User: How does a binder cover a patch of aromatic and aliphatic side chains while satisfying the polar groups among them? That is the problem at this largely helical site on an EthD domain-containing protein from Sordariomycetes.

Target: MTYSVLIFTYRKPGTTPEQFRAHYESSHVPLIKEIVGKHFPLSHTRRYIHRTVGKAEGTERNAKSPASVLMGTQADFEYDALAELTFPDVGAFQTFFSIAQQPKNAARIAADEEKFLDRSKTSAVIVGETLVATK

Starting nanobody: QVQLQESGGGLVQPGGSLRLSCAASGFTFSSYGMSWVRQAPGEGREWVSSISRSPDFTYYADSVKGRFTIARDNVKNTLYLLMDSLKSDDTAVYYCARSSAFFGMDSWGQGTQVTVSS

The two are predicted to dock like this:
Amino acid sequence: MTYSVLIFTYRKPGTTPEQFRAHYESSHVPLIKEIVGKHFPLSHTRRYIHRTVGKAEGTERNAKSPASVLMGTQADFEYDALAELTFPDVGAFQTFFSIAQQPKNAARIAADEEKFLDRSKTSAVIVGETLVATK
Amino acid sequence: QVQLQESGGGLVQPGGSLRLSCAASGFTFSSYGMSWVRQAPGEGREWVSSISRSPDFTYYADSVKGRFTIARDNVKNTLYLLMDSLKSDDTAVYYCARSSAFFGMDSWGQGTQVTVSS
Repeated sequence: MTYSVLIFTYRKPGTTPEQFRAHYESSHVPLIKEIVGKHFPLSHTRRYIHRTVGKAEGTERNAKSPASVLMGTQADFEYDALAELTFPDVGAFQTFFSIAQQPKNAARIAADEEKFLDRSKTSAVIVGETLVATK
Repeated sequence: QVQLQESGGGLVQPGGSLRLSCAASGFTFSSYGMSWVRQAPGEGREWVSSISRSPDFTYYADSVKGRFTIARDNVKNTLYLLMDSLKSDDTAVYYCARSSAFFGMDSWGQGTQVTVSS
């Protein structure tokens, strides 16, 4: 039975959605993999909110980068990415977390996050059940 | 500004217990995970324990599992560390830290000395 967490991240003020995506992909994920080695999750999936160049109301953060909203408001989609990390079990997640939280490792991660994240807005939650319906 | 003030340290014999407290102000305490970090003389800082903001999840370094308990009171804006079965190796300055993002710490207290000596 796998153990998954979701992480919601917001781009650093003054950066573009593309700059955020580029750094997450080219620097941050490789850094996490380097730090935790074999304790990297079974998968680390990033889903980026689709944004366009334009004007949006109802959001200060994304006033010039509206989300392509199908239902709801711009305020509902202020985050730029949703990541899902999946581990074999809760013990594997705890080992991953313990390595990343050691002060030297945490400092490297924080320094990289300062380049592309609004760290004050990052949030994470545990996934309960993952159930799949297929065609 | 973020302010973190530790207290409750002291001199204790091996096998003894202490309760550390950390009073937090200058930020919305309940919105952040919190950590304890310690530094022994002549050594680098060592992460000890973390607690999530909705205090459902606690994490411990292997060296303290089963002996230390982290807790928080989001009404009183206070972080705690209950330390049982203390050993000489636990002698250190203990720092309260606010977690940044998912990992790491971005604000620190001044520390409180814990000395375990026979």

Reply: Burying hydrophobic surface is generally favorable, but polar groups that lose their water need new partners. All structures and binding outcomes here come from computed models, not measurements. Numbering runs sequentially along each chain, with no antibody scheme, and each mutant is made from and compared with the incumbent, the best design so far.

User: The binder's Met105, in CDR3, only grazes target Gln101 and Ala106. Does Met105→Tyr make a better or a worse binder?

Reply: A far better one, by prediction, and it becomes the incumbent. Tyr105 hydrogen-bonds to the backbone of target Gln101 and rests against that residue and Pro103. Binder Trp47 and Phe103 also gain contacts. A rigid ring with a polar tip probably suits this spot by offering both packing and a backbone partner.

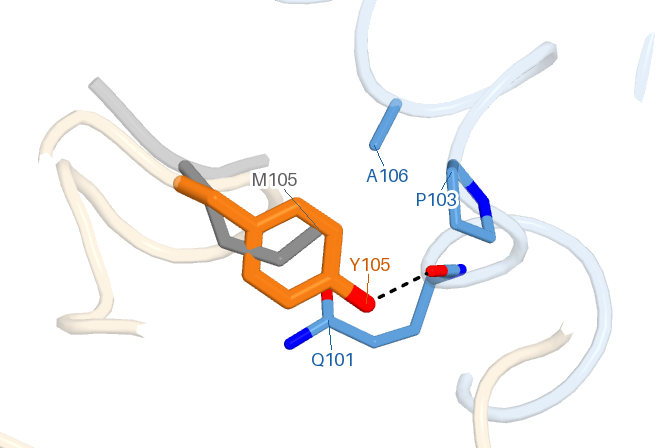
Met105→Tyr, with the old side chain gray, the new one orange, and target Gln101, Pro103 and Ala106 blue. Dashes in these pictures mark polar contacts in a single prediction; only those that persist from model to model count as bonds in the text.

User: Binder Phe57, in CDR2, lies against target Ile126. In CDR3, Ser100 hydrogen-bonds to target Arg119, and Phe102 meets target Val5, Ile7, Phe93 and Ala124. Do Phe57→Glu, Ser100→Asp and Phe102→Leu together weaken or strengthen binding?

Reply: They weaken predicted binding sharply, leaving no reliable pose. Placing carboxylates near hydrophobic surface may be costly, but this mutant cannot assign blame to one substitution.

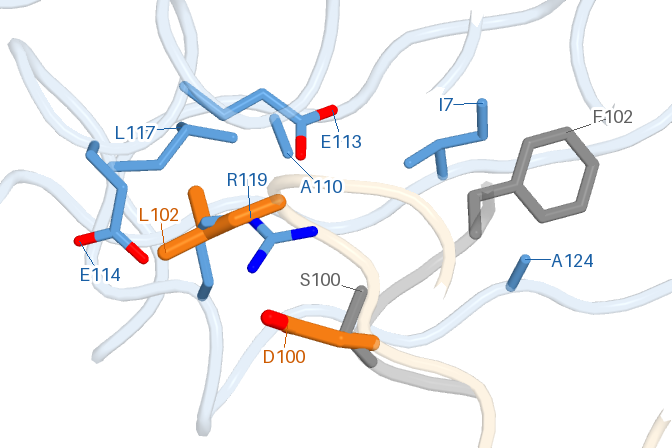
Phe102→Leu and Ser100→Asp overlaid on the incumbent's pose, with target Ile7, Glu113, Arg119 and Ala124.

User: Does Phe102→Leu alone, at that same hydrophobic patch, hurt binding?

Reply: No, predicted binding is essentially unchanged, and the incumbent stays. Leucine only brushes target Ile7, Phe97, Gln101 and Ala124, while binder Ser50 gains a hydrogen bond to target Gln101. The ring seems dispensable.

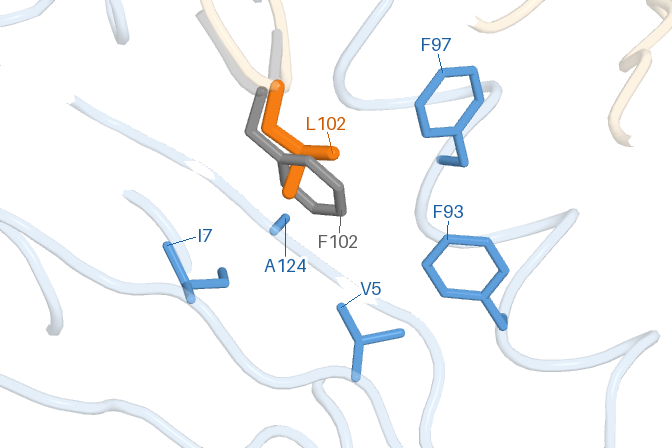
Phe102→Leu among target Val5, Ile7, Phe93, Phe97 and Ala124.

User: Binder Ala101, in CDR3, lightly touches target Glu113 and Arg119. Tell me whether Ala101→Phe gains or loses affinity.

Reply: It loses predicted affinity. The ring reaches target Thr122, Ser123 and Ala124, but the backbone of binder Phe103 loses its hydrogen bond to target Arg119. Accommodating the bulk may shift the loop.

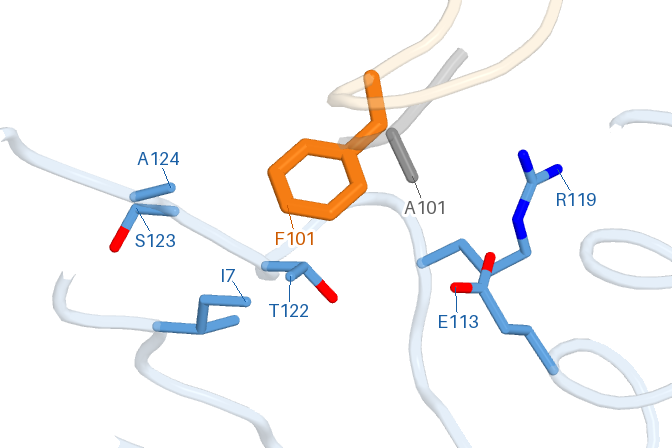
Ala101→Phe with target Glu113, Arg119, Thr122, Ser123 and Ala124.

User: Binder Ser99, also in CDR3, just reaches target Gln101. In the model, does Ser99→Tyr tighten or loosen the complex?

Reply: It loosens the modelled complex greatly, and the nanobody has no dependable placement. There is probably too little room for a ring here.

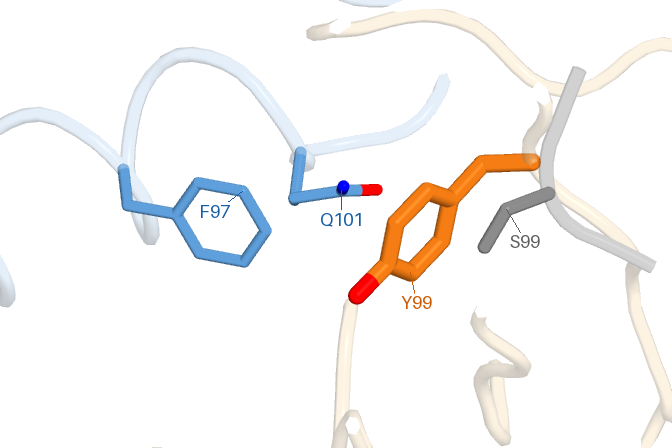
Ser99→Tyr beside target Phe97 and Gln101.

User: Binder Tyr105 engages target Gln101 and Pro103. I'm deciding whether to order Tyr105→Thr. Does it bind better or worse than the incumbent?

Reply: Far worse; predicted binding drops, and no convincing pose emerges. Threonine keeps a hydroxyl but likely lacks the reach and flat surface of tyrosine.

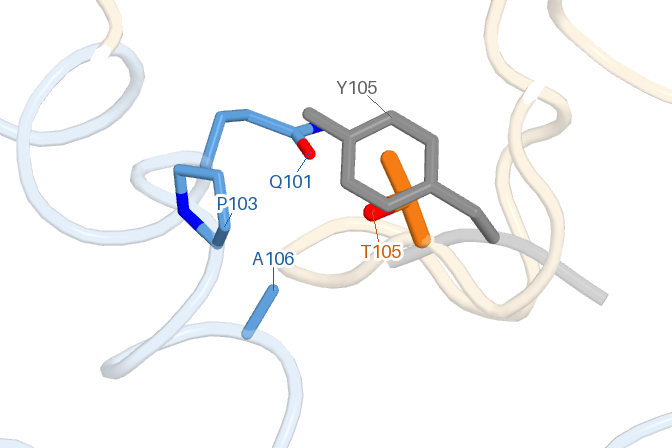
Tyr105→Thr with target Gln101, Pro103 and Ala106.

User: Binder Ser50, in CDR2, skims target Phe97 and Gln101. Is the Ser50→Glu mutant a better or a worse binder?

Reply: A worse one in the model. Glutamate presses against Phe97 and hydrogen-bonds to Gln101, so the contacts alone don't explain the loss. Stripping water from its charge may cost more than they return.

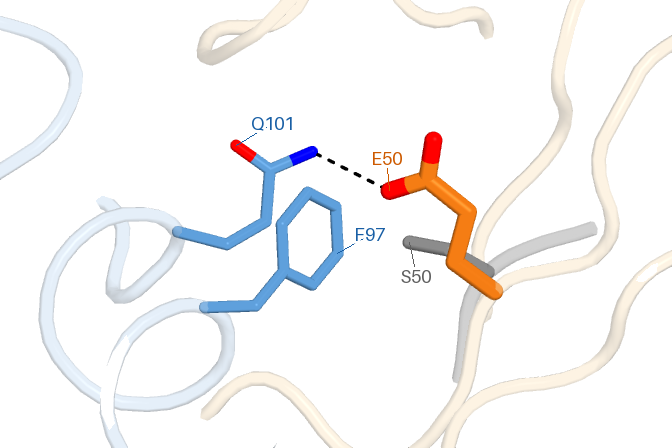
Ser50→Glu beside target Phe97 and Gln101.

User: Binder Phe103, in CDR3, nestles among target Phe96, Phe97, Ala100 and Ile109, its backbone hydrogen-bonded to Arg119. Does Phe103→Arg weaken or strengthen binding?

Reply: It weakens computed binding severely, with no trustworthy pose. This hydrophobic pocket presumably offers a buried charge little compensation.

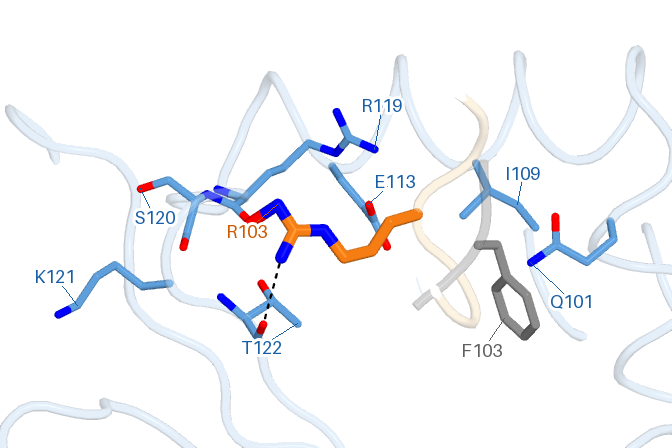
Phe103→Arg with target Gln101, Ile109, Glu113 and Arg119.

User: Does Phe103→Val, in the same pocket, hurt binding?

Reply: No, it is predicted to be about the same, and the incumbent keeps Phe103. Valine retains target Ala100, Ile109 and the backbone bond but gives up Phe96 and Phe97. Binder Phe102 now touches target Phe97, and binder Ser50 bonds to target Gln101. Hydrophobicity seems to matter more than size, perhaps because neighbors compensate.

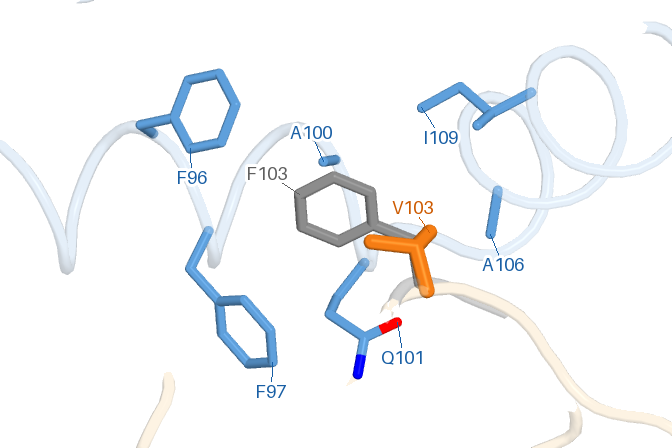
Phe103→Val among target Phe96, Phe97, Ala100 and Ile109.

User: Binder Ser100 hydrogen-bonds to target Arg119. Does Ser100→Tyr gain or lose affinity?

Reply: It gains predicted affinity and becomes the incumbent. Tyrosine lies along Arg119 and hydrogen-bonds to the backbone of target Ser120, although binder Phe103 loses its backbone bond. In this background, the longer reach apparently outweighs that loss.

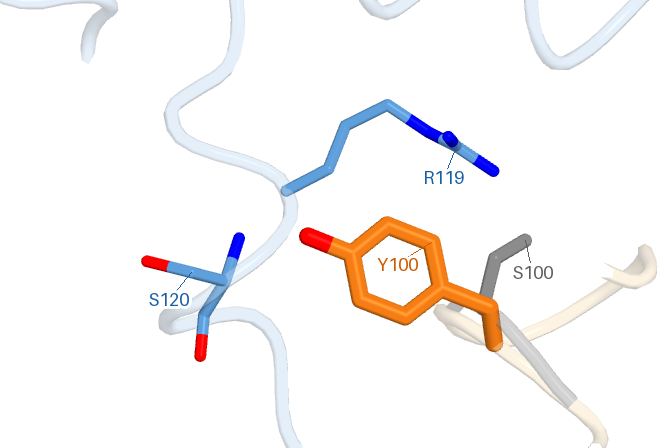
Ser100→Tyr beside target Arg119 and Ser120.

User: In this incumbent, binder Phe102 contacts target Ile7, Phe93 and Ala124. Does Phe102→Leu now tighten or loosen the complex?

Reply: Neither; the modelled complex is about as tight, so the incumbent stands. Leucine keeps Ile7, and its backbone hydrogen-bonds to target Gln101 as that of binder Gly104 lets go. The exchange looks roughly even.

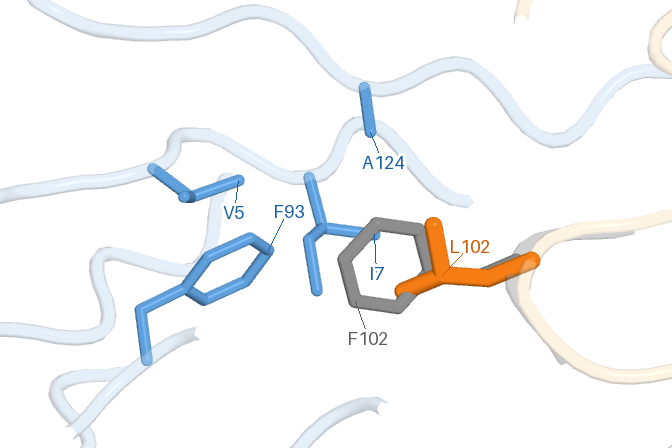
Phe102→Leu with target Val5, Ile7, Phe93 and Ala124.

User: Binder Tyr100 contacts target Arg119 and Ser120, while binder Gly104 and Tyr105 bond to target Gln101, the latter also covering Pro103. If I order Tyr100→Trp, Gly104→Leu and Tyr105→Thr together, should I expect better or worse binding?

Reply: Far worse; expected binding drops, without a credible pose. Tyr105→Thr is damaging alone and could account for this, so the other substitutions cannot be judged.

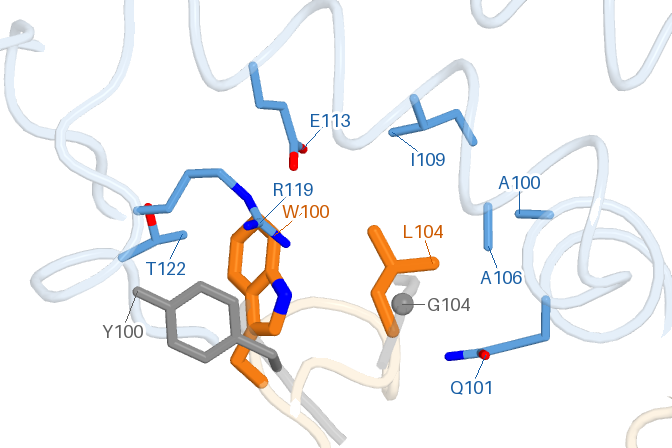
Gly104→Leu and Tyr100→Trp with target Ala100, Gln101, Ile109 and Arg119.

User: Binder Ser52, in CDR2, has no steady contact. Binder Ala101 now rests on target Arg119, and binder Phe102 on target Ile7, Phe93 and Ala124. Do Ser52→Met, Ala101→Phe and Phe102→Leu make a better or a worse binder?

Reply: Neither; it stays comparable in the model and is not carried forward. Met52 reaches target Phe97, Phe101 takes over target Phe93 and Ala124, and Leu102 moves to target Phe96 and Phe97. Binder Tyr100 loses its bond to target Ser120. Gains and losses may cancel.

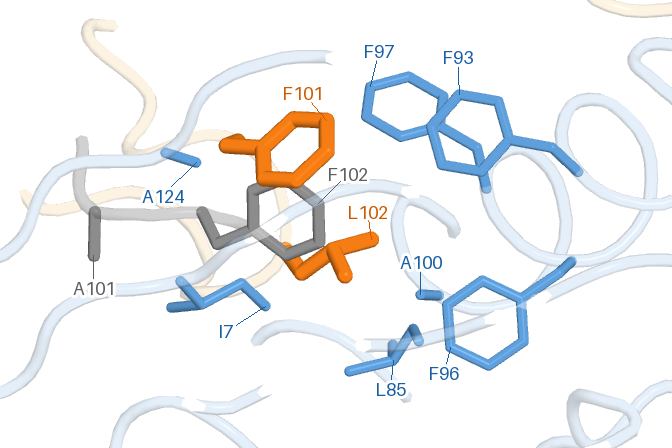
Phe102→Leu and Ala101→Phe among target Ile7, Phe93, Phe96, Phe97 and Ala124.

User: Binder Ser52 and Phe102 start as before, and Phe57 leans on target Ile126. Do Ser52→Met, Phe57→Leu and Phe102→Leu weaken or strengthen binding?

Reply: They strengthen predicted binding, and all three enter the incumbent. Met52 meets target Phe97, while Leu57 and Leu102 keep target Ile126 and Ile7, respectively. Binder Ser50 gains target Phe97 and Gln101, and binder Tyr59 gains target Gln94. A closer fit of CDR2 against the helix is plausible, but no single substitution can claim the credit.

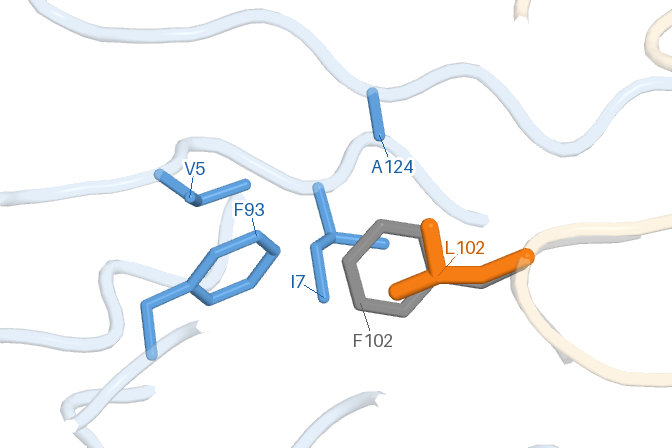
Phe102→Leu beside target Val5, Ile7, Phe93 and Ala124.

User: Binder Tyr100 now lies along target Arg119 without the Ser120 bond. Does Tyr100→Ala hurt binding?

Reply: No, computed binding is essentially unchanged, and the incumbent keeps tyrosine. Alanine scarcely reaches Arg119, and binder Leu102 loses target Ile7. The ring seems to matter less in this background, perhaps because its hydrogen bond is already gone.

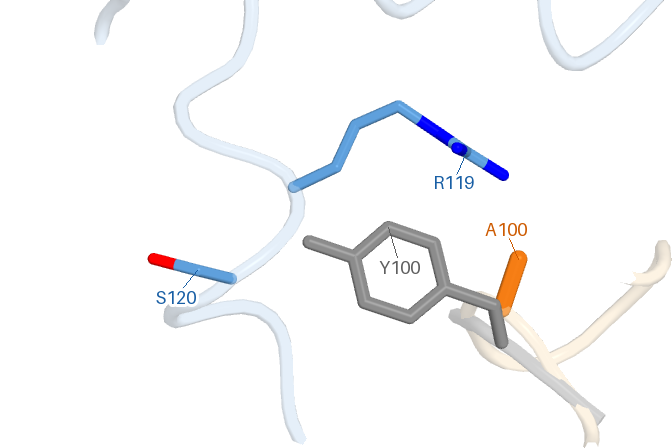
Tyr100→Ala beside target Arg119 and Ser120.

User: Binder Ser35, in CDR1, makes glancing contact with target Gln101. Tell me whether Ser35→Gly gains or loses affinity.

Reply: It loses affinity in the model. Glycine makes no lasting contact, binder Tyr105 loses target Pro103 and its bond to the Gln101 backbone, and binder Leu102 leaves target Ile7. Serine may support CDR3 in a way that flexible glycine cannot.

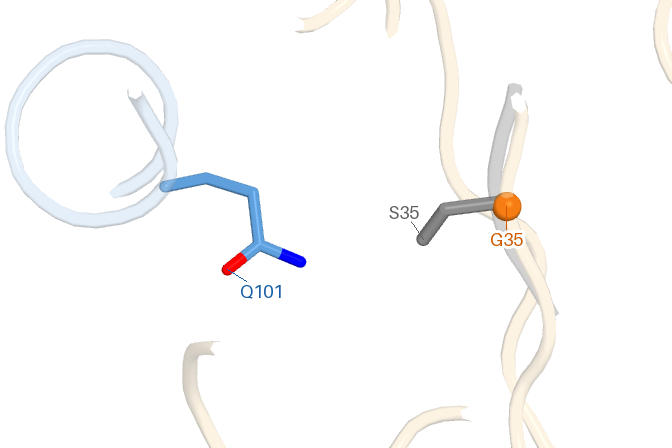
Ser35→Gly near target Gln101.

User: Binder Ala101 sits at the fringe of target Glu113 and Arg119. Does Ala101→Lys tighten or loosen the complex?

Reply: It loosens the modelled complex. Lysine runs along target Arg119, Ser120 and Thr122 and hydrogen-bonds to the backbones of the latter two, but binder Leu102 loses target Ile7. As with phenylalanine, a large side chain here may displace its neighbors.

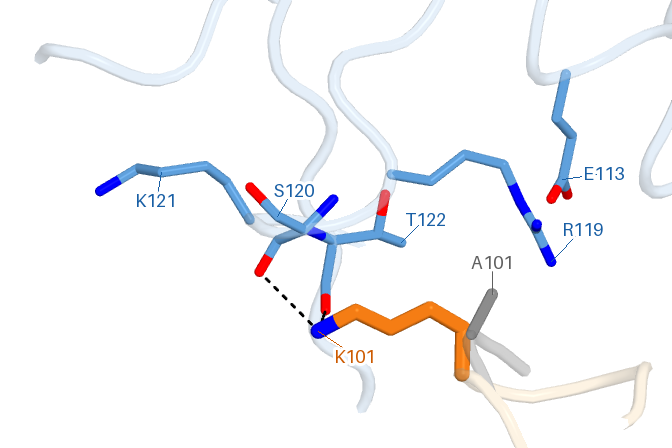
Ala101→Lys with target Glu113, Arg119, Ser120 and Thr122.

User: Which design ranks highest, and what does this target want?

Reply: The incumbent carrying Ser52→Met, Phe57→Leu, Ser100→Tyr, Phe102→Leu and Met105→Tyr. It has a confidently modelled interface and is predicted to bind far better than the start.

Its sequence: QVQLQESGGGLVQPGGSLRLSCAASGFTFSSYGMSWVRQAPGEGREWVSSIMRSPDLTYYADSVKGRFTIARDNVKNTLYLLMDSLKSDDTAVYYCARSYALFGYDSWGQGTQVTVSS

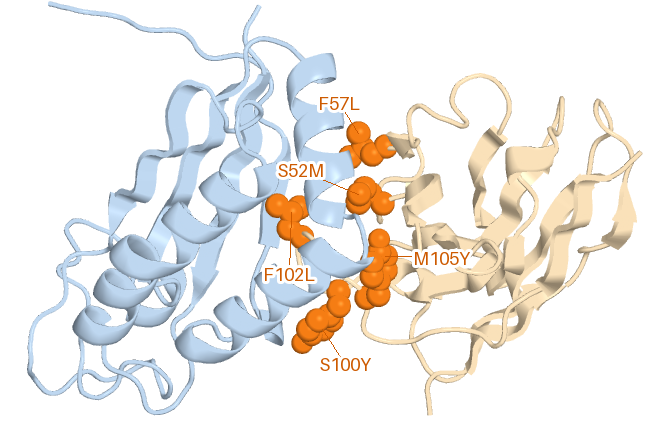
The whole complex, with the target pale blue, the binder pale orange and side chains that differ from the start as orange spheres.

The predictions favor tyrosine at binder position 105, pairing with the backbone of target Gln101 and covering Pro103, and a hydrophobic residue at 103, phenylalanine or valine, against target Ala100 and Ile109. Binder Trp47, Met52 and Tyr59 surround target Phe97, framework Val37 and Arg45 meet target Pro103, and binder Ser50 and the Gly104 backbone give target Gln101 neutral polar partners. Leucine serves at binder positions 57 and 102, facing target Ile126 and Ile7, while the value of Tyr100 depends on its background.

They also favor keeping serine at binder positions 35, 50 and 99, and alanine at 101. They disfavor charge at 50 or 103, bulk at 99, bulk added alone at 101, glycine at 35 and a short side chain at 105. Extra contacts appear to help only when they cost little in buried charge or displaced neighbors.